The surface this nanobody covered was a largely hydrophobic helical patch, bordered by acidic side chains and a terminal loop, on the regulatory B subunit of protein phosphatase 2A from Trichophyton. All the structures and binding effects I'll describe came from computation, not measurement.

Here is the target: MHKVKSLSMYHPQLAYCIVQFLEKDAALTEEVVLGLLRYWPKVNSTKEVMYLNEVEDIFEVMEPAEFVKVQEPLFHQLAKSVASPHFQVAERALYFWNNEYFCNLVGDNVEVILPIMFAPLYENSQGHWNRYVGCDTILI

And the starting nanobody: EVQLVESGGGLVQAGGSLRLFCAASGFTFSTATMAWLRQAPGKRREWVALITSKGYTAYADSVKDRFTISRDNAKNTVSLQMNSLKPEDTAIYFCARVLSIRRFLWGQGTQVTVSS

Modelled complex:
């Protein structure tokens, strides 16, 4: 926890170690996720894509009980990334819906997540949605 | 057979208020996510508001703080309170059952006209 300063500097080796650590000790998930959100890049789209990569890796090892604790702030940030004017950021964020485990977590918590994510996902579906059809199956 | 019947539309002056109603039948209303969409002449249909089965809501930026969606599971109704209406709000308003991000079942709509 203990890792907030390092996350603001983002190092791929540290990012990998963090995922390995969370896999062994799920209780630290909330602190790590909130740390990422606190230091989320505001203007650097390349760095924002790297943060999105880390978030997906964390999702792959995240226990459902820990997901529930962080889903609101995490998905508010994901909504902003989907709505990003930077195409690479928006595309990377939309790609989460190709991840089966992510989709299962979302589906189990749809009442909380749908109101947060509907607007940016709907707006994207009006013009560029073809690669991310998976979103339609999760929100039933 | 799913049926959604909208009512409450009409002509109103800018700055005024209107309340739309939607009577739903043919499905389990209490577990469904419901929405309002609108379509102005020559424009694409756009979403306006959404309400989940447990009462969580979301609004399009253009109507946020002016419109309020609500539901009554005992009566199988969804309503939309529209305040501070603008000429830009002129459209056919559709009640919808949300099946997914892009899949909706909607009614025939009710016309709302806001005059300057």
């Amino acid at each position: 926890m203990h890792k907030v300063k390092s996350l603001s500097m983002y190092h791929p080796q540290l990012a990998y170690c963090i995922v390995q650590f969370l896999e062994k000790d799920a209780a630290l998930t909330e602190e790590v996720v909130l740390g990422l959100l606190r230091y989320w890049p505001k203007v650097n789209s390349t760095k924002e894509v790297m943060y999105l990569n880390e978030v997906e890796d964390i999702f792959e090892v995240m226990e459902p009980a820990e997901f529930v604790k962080v889903q609101e702030p995490l998905f508010h940030q994901l909504a902003k990334s989907v709505a990003s004017p930077h195409f690479q950021v928006a595309e990377r964020a939309l790609y989460f819906w190709n991840n089966e485990y992510f989709c299962n977590l979302v589906g189990d918590n749809v009442e909380v997540i749908l109101p947060i994510m509907f607007a940016p996902l709907y707006e994207n579906s009006q013009g560029h949605w073809n690669r991310y059809v998976g979103c339609d199956t999760i929100l039933i | 057979e799913v049926q959604l019947v909208e009512s409450g539309g009409g002509l109103v002056q800018a700055g005024g208020s209107l309340r739309l109603f939607c009577a739903a039948s043919g499905f389990t209303f209490s577990t469904a996510t419901m929405a309002w969409l609108r379509q102005a002449p020559g424009k694409r249909r756009e979403w306006v508001a959404l309400i989940t089965s447990k009462g969580y809501t979301a609004y399009a930026d253009s109507v946020k703080d002016r419109f309020t969606i609500s539901r009554d599971n005992a009566k199988n109704t969804v309503s939309l309170q529209m305040n501070s209406l603008k000429p830009e709000d002129t459209a056919i308003y559709f009640c919808a059952r949300v099946l997914s991000i892009r899949r909706f079942l909607w009614g025939q709509g009710t016309q709302v006209t806001v005059s300057s």

Numbering runs sequentially along each chain, without an antibody scheme. Residues I mention from 110 upward are the target's, and lower ones are the binder's unless I say otherwise.

At the start, CDR2 hydrogen-bonded to Glu111, while Trp47, Leu50, Ile101 and Phe104 gathered around Phe118.

The first candidate was T52L/R102T, which on this prediction would make binding weaker. Leu52 found hydrophobic neighbours but could not keep threonine's hydrogen bond to Glu111, and Ser53 and Lys54 lost theirs too. Thr102 replaced a salt bridge to Asp136 with a hydrogen bond. Losing the Glu111 network may have been the cost.

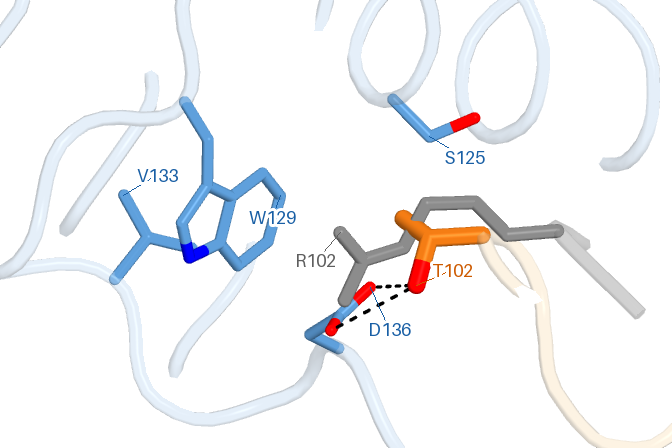
R102T beside Ser125, Trp129 and Asp136, with the old side chain gray, the new one orange and the target blue. The close-ups each come from a single predicted structure, whose polar contacts are dashed; the discussion ignores those that don't recur across predictions.

The S53D/I101R variant was predicted to bind far worse, and could not be placed reliably. Ser53 had hydrogen-bonded to Glu111, and Ile101 had nestled among Phe118, Leu121, Tyr122 and Leu139. An acid facing an acid and a charge among hydrophobic residues were both plausible liabilities.

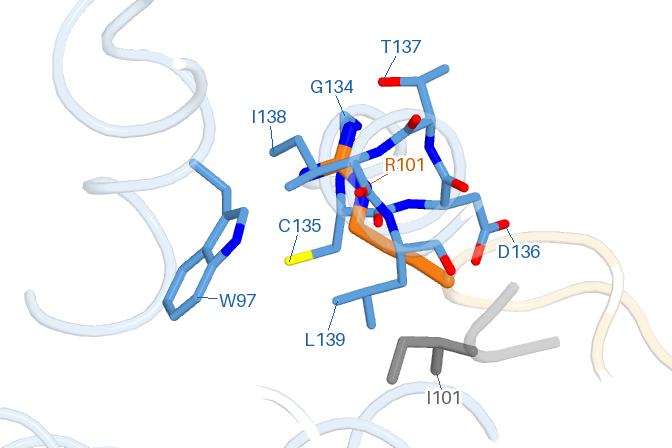
I101R laid onto the parent's pose, near Asp136 and Leu139.

For L99I/S100T/F104S, the computed effect on binding was unfavorable. Position 99 stayed peripheral and Thr100 gained contact with Asp136, but Ser104 no longer reached Phe118 or Tyr122. Removing that aromatic packing probably outweighed the gain.

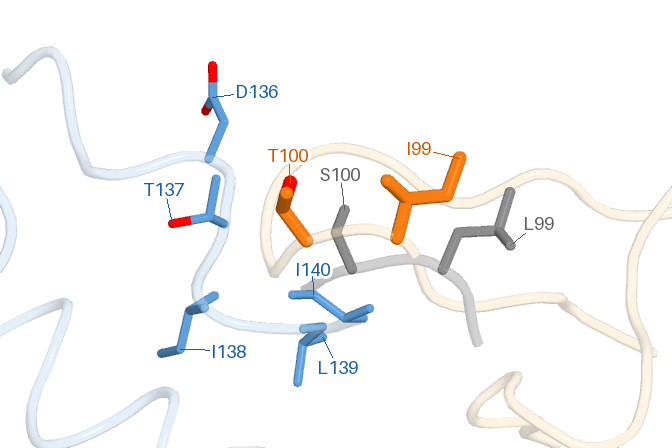
L99I/S100T beside the target loop from Asp136 to Ile140.

It seemed that T52S/I101L left predicted affinity lower. Ser52 kept the Glu111 hydrogen bond but, lacking a methyl group, lost Pro115. Leu101 exchanged Tyr122 and Leu139 for Val133. Shape apparently mattered even when the chemistry was conserved.

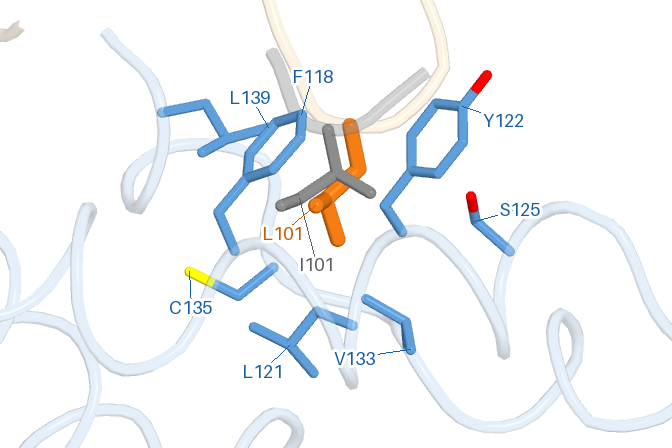
I101L among Phe118, Leu121, Tyr122 and Val133.

T33V/Y56F/R102P would, as modelled, make binding stronger. In CDR1, Val33 kept Leu114 and added Ile140, while Phe56 lay against Glu111 as tyrosine had. Pro102 gave up Trp129 and the Asp136 salt bridge, settling on Tyr122 and Ser125. Extra hydrophobic contact or a stiffer CDR3 could explain the gain. This became the parent sequence, the base for further mutations.

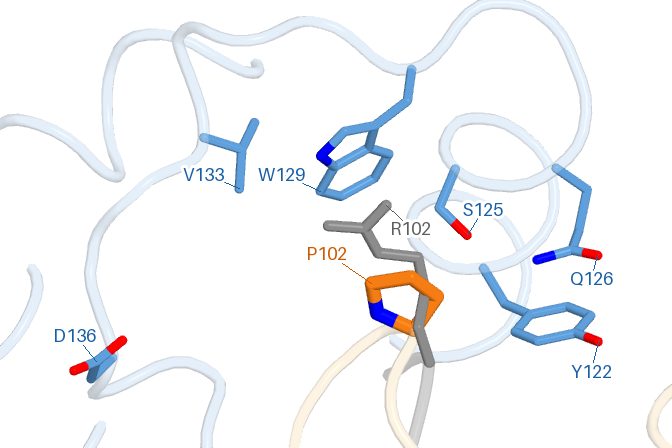
R102P near Tyr122, Ser125 and Asp136.

The A58I/V98I/L99F variant bound worse than its parent in the prediction. Ile58 reached Phe118, Ile98 moved from Ile140 to Phe118 and Leu139, and Phe99 only brushed the target. Despite new packing, Thr52 lost its bond to Glu111 and Val33 lost Ile140, suggesting that the added bulk shifted the fit.

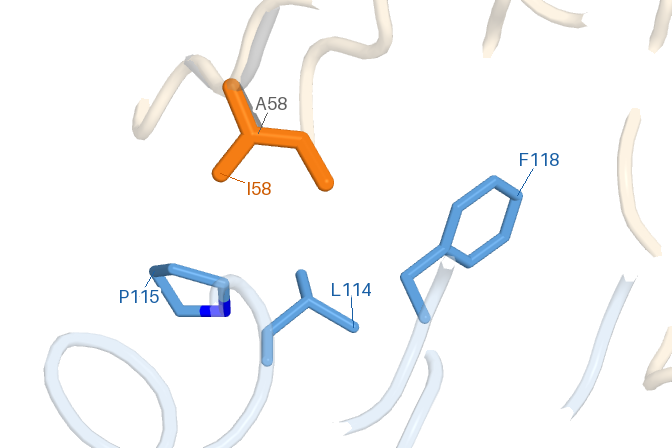
A58I near Pro115 and Phe118, with the old binder laid onto the new pose.

The predicted effect of L50Y/T52L/S100T was unfavorable. Tyr50 still met Leu114 and Phe118, but Leu52 touched Glu111 without a hydrogen bond. Thr100 left Leu139 to bond with the backbone of the target's Cys103 and Gly107. The whole pose changed, making blame hard to assign.

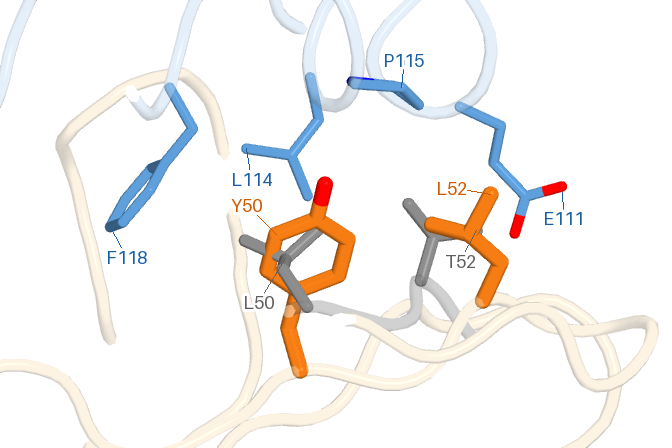
L50Y/T52L beside Glu111, Leu114 and Phe118.

L50R/T57S/F104R appeared to leave computed affinity far lower, with no dependable pose. Thr57 had only grazed Pro115, but Leu50 and Phe104 had both pressed against Phe118. Two arginines were probably poor partners for that nonpolar ring.

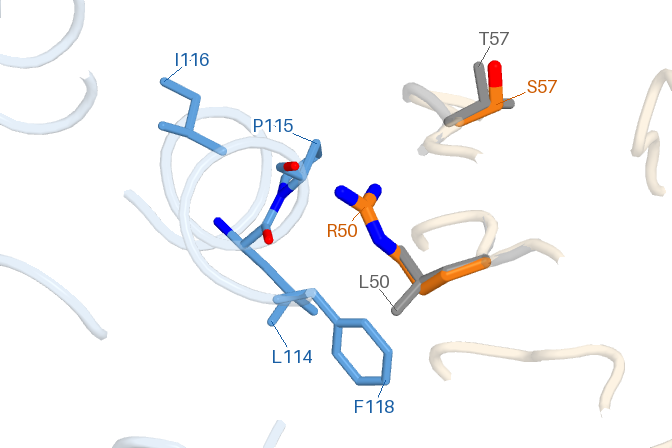
L50R/T57S laid onto the parent's pose, near Leu114, Pro115 and Phe118.

On this prediction, V33A/L50E/F104N would make binding much weaker. No trustworthy arrangement emerged. The old side chains had covered Leu114, Phe118, Tyr122 and Ile140, so shrinking one and making two polar presumably stripped away much of the hydrophobic core.

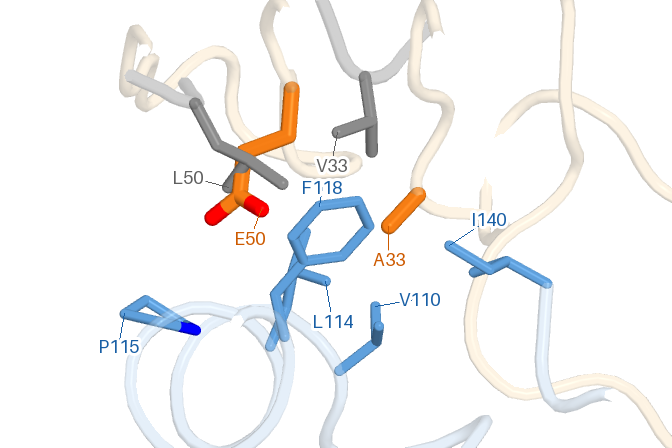
V33A/L50E near Leu114, Phe118 and Ile140.

The L99F/R103W/F104L variant was expected to bind far worse, and its placement was uncertain. Leu99 and Arg103 had been marginal, whereas Phe104 had engaged Phe118 and Tyr122. Perhaps leucine could not replace that ring, or the new aromatics disturbed CDR3.

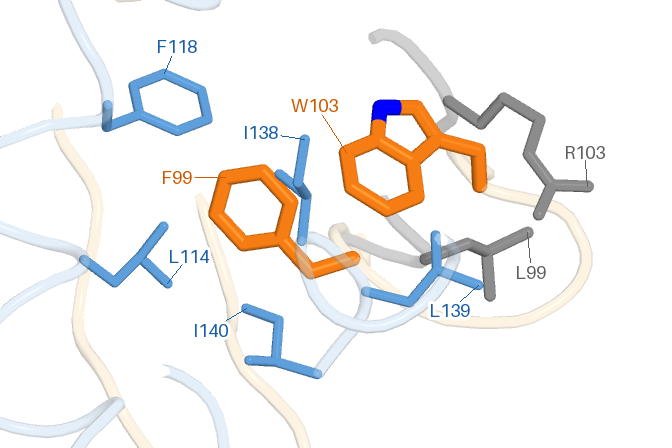
L99F/R103W laid onto the parent's pose, near Leu139 and Ile140.

For A58I/L99F, the modelled effect was unfavorable. Ile58 again added Phe118, Phe99 remained marginal, and Thr52 again lost its Glu111 bond. Val33 and Leu50 also came away from Leu114. So this pair was harmful even without V98I, possibly by displacing CDR2.

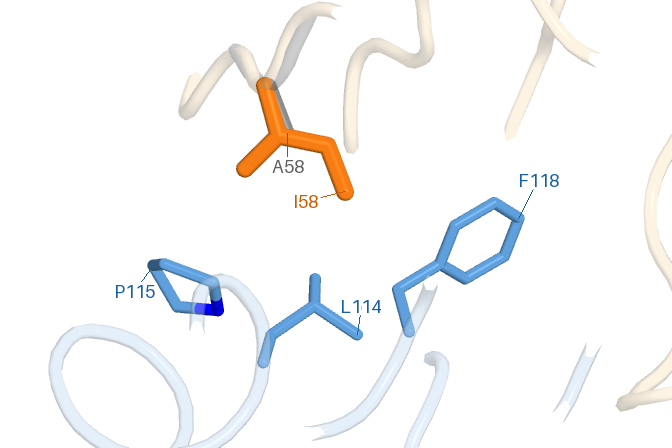
A58I near Leu114, Pro115 and Phe118, with the old binder laid onto the new pose.

It seemed that L99M/I101L/P102N left predicted affinity lower. Met99 stayed at the edge and Leu101 kept isoleucine's partners. Asn102 hydrogen-bonded to Ser125 but gave up proline's contact with Tyr122, and perhaps some useful rigidity.

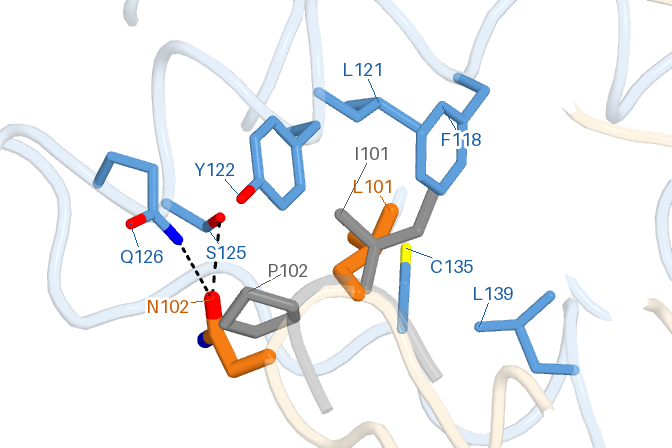
I101L/P102N beside Phe118, Tyr122 and Ser125.

V98T/L99Y would, by calculation, make binding weaker. Val98 had rested on Ile140, which the more polar threonine scarcely reached. Tyr99 formed a backbone-to-backbone hydrogen bond with Ile140, but apparently that did not compensate.

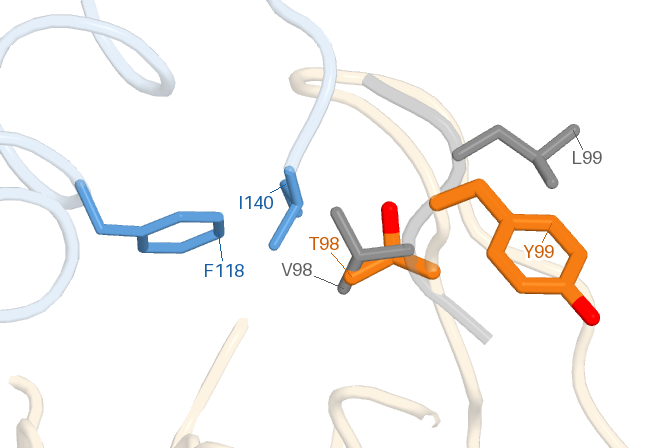
V98T/L99Y near Phe118 and Ile140.

The F56L/P102D/R103N variant was predicted to bind about as well as the parent sequence, which was kept. Leu56 still lay against Glu111, Asp102 held Ser125 but lost Tyr122, and Asn103 made no lasting contact. A backbone hydrogen bond from Ser53 to Glu111 may have offset the losses.

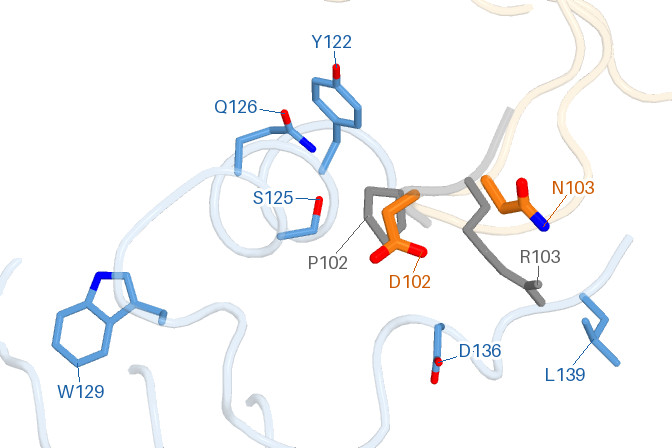
P102D/R103N near Tyr122, Ser125 and Leu139.

The computed effect of F56L/V98L/S100A was favorable. Leu56 and Ala100 preserved the contacts with Glu111 and Leu139, respectively. Where valine had met only Ile140, the longer Leu98 also reached Leu114 and Phe118. That fuller packing was the likeliest explanation, though it was never tested alone. All three mutations entered the parent sequence.

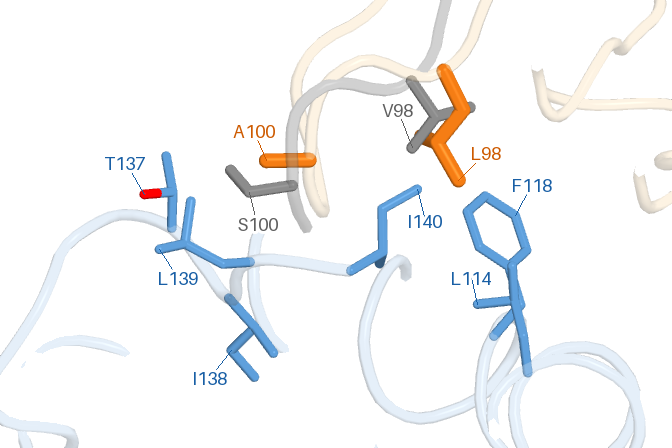
V98L/S100A among Leu114, Phe118, Leu139 and Ile140.

S53D/L99M/P102Q appeared to leave modelled affinity far lower. Asp53 put a negative charge close to Glu111, where serine had been neutral, so repulsion was a likely contributor. Met99 stayed marginal, Gln102 traded Tyr122 and Thr137 for Trp129, and Ile101 lost a backbone hydrogen bond with Ile138.

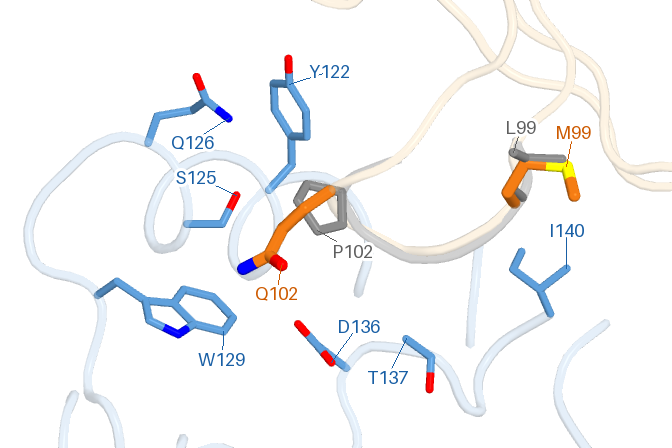
L99M/P102Q near Tyr122, Ser125, Trp129 and Ile140.

On this prediction, L56F/T57P would make binding stronger. Position 56 still leaned on Glu111 and position 57 still skimmed Pro115, so the contacts did not explain it. Proline may have steadied CDR2. Both mutations were carried forward.

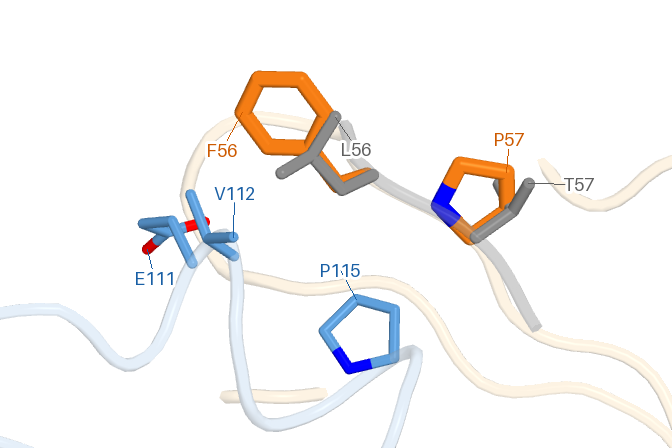
L56F/T57P beside Glu111, Val112 and Pro115.

The T52H/A58I/L98I variant was computed to bind about equally well. His52 left Glu111 and Pro115 for Val110 and a hydrogen bond to the backbone of Ile140. Ile58 added Leu114 and Ile98 added Ile140, but Val33 and Leu50 lost Leu114, and Ser53 lost its Glu111 bond. The exchanges seemingly cancelled, and the parent sequence stayed.

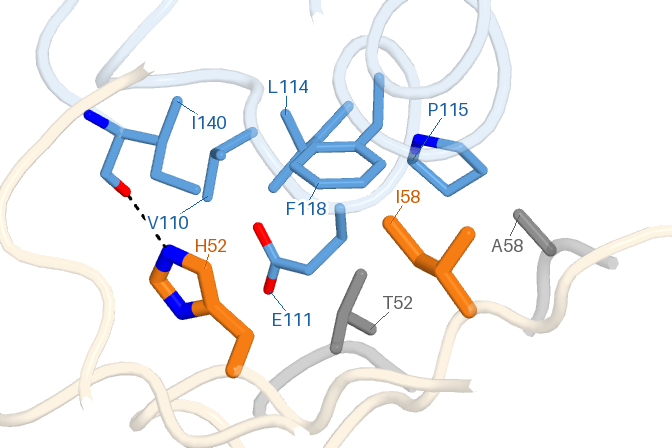
T52H/A58I near Val110, Glu111, Leu114 and Ile140.

The best design overall therefore carried T33V/Y56F/T57P/V98L/S100A/R102P. It had a confidently modelled interface and was predicted to bind far better than the start.

Here is its sequence: EVQLVESGGGLVQAGGSLRLFCAASGFTFSTAVMAWLRQAPGKRREWVALITSKGFPAYADSVKDRFTISRDNAKNTVSLQMNSLKPEDTAIYFCARLLAIPRFLWGQGTQVTVSS

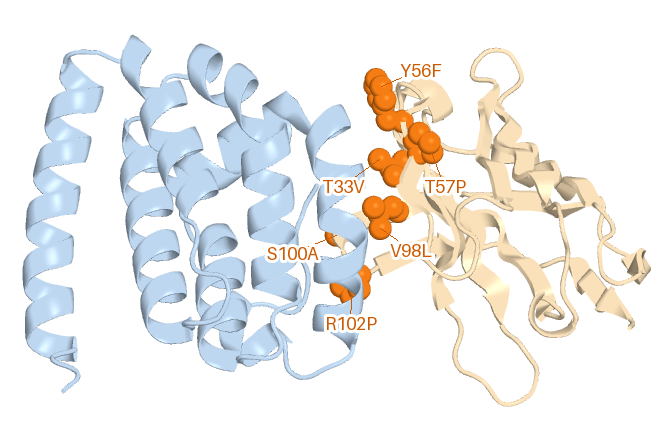
The final complex, with the target pale blue, the binder pale orange and the mutated side chains as orange spheres.

So what did this target want? The predictions favored a hydrophobic cover over Leu114, Phe118 and Tyr122, supplied by Val33, Trp47, Leu50, Leu98, Ile101 and Phe104. They favored small hydroxyl side chains at 52 and 53 bonding to Glu111, helped by the Lys54 backbone, with a nonpolar residue at 56 alongside. Alanine at 100 and prolines at 57 and 102 accompanied gains, and the Asp136 salt bridge was dispensable.

Because mutations always came in groups, each preference remains an inference. Still, the predictions argued against an acid at 53, against charged or polar residues in the hydrophobic core, and against giving up the ring at 104. Added bulk at 58 or 99 never came with a gain.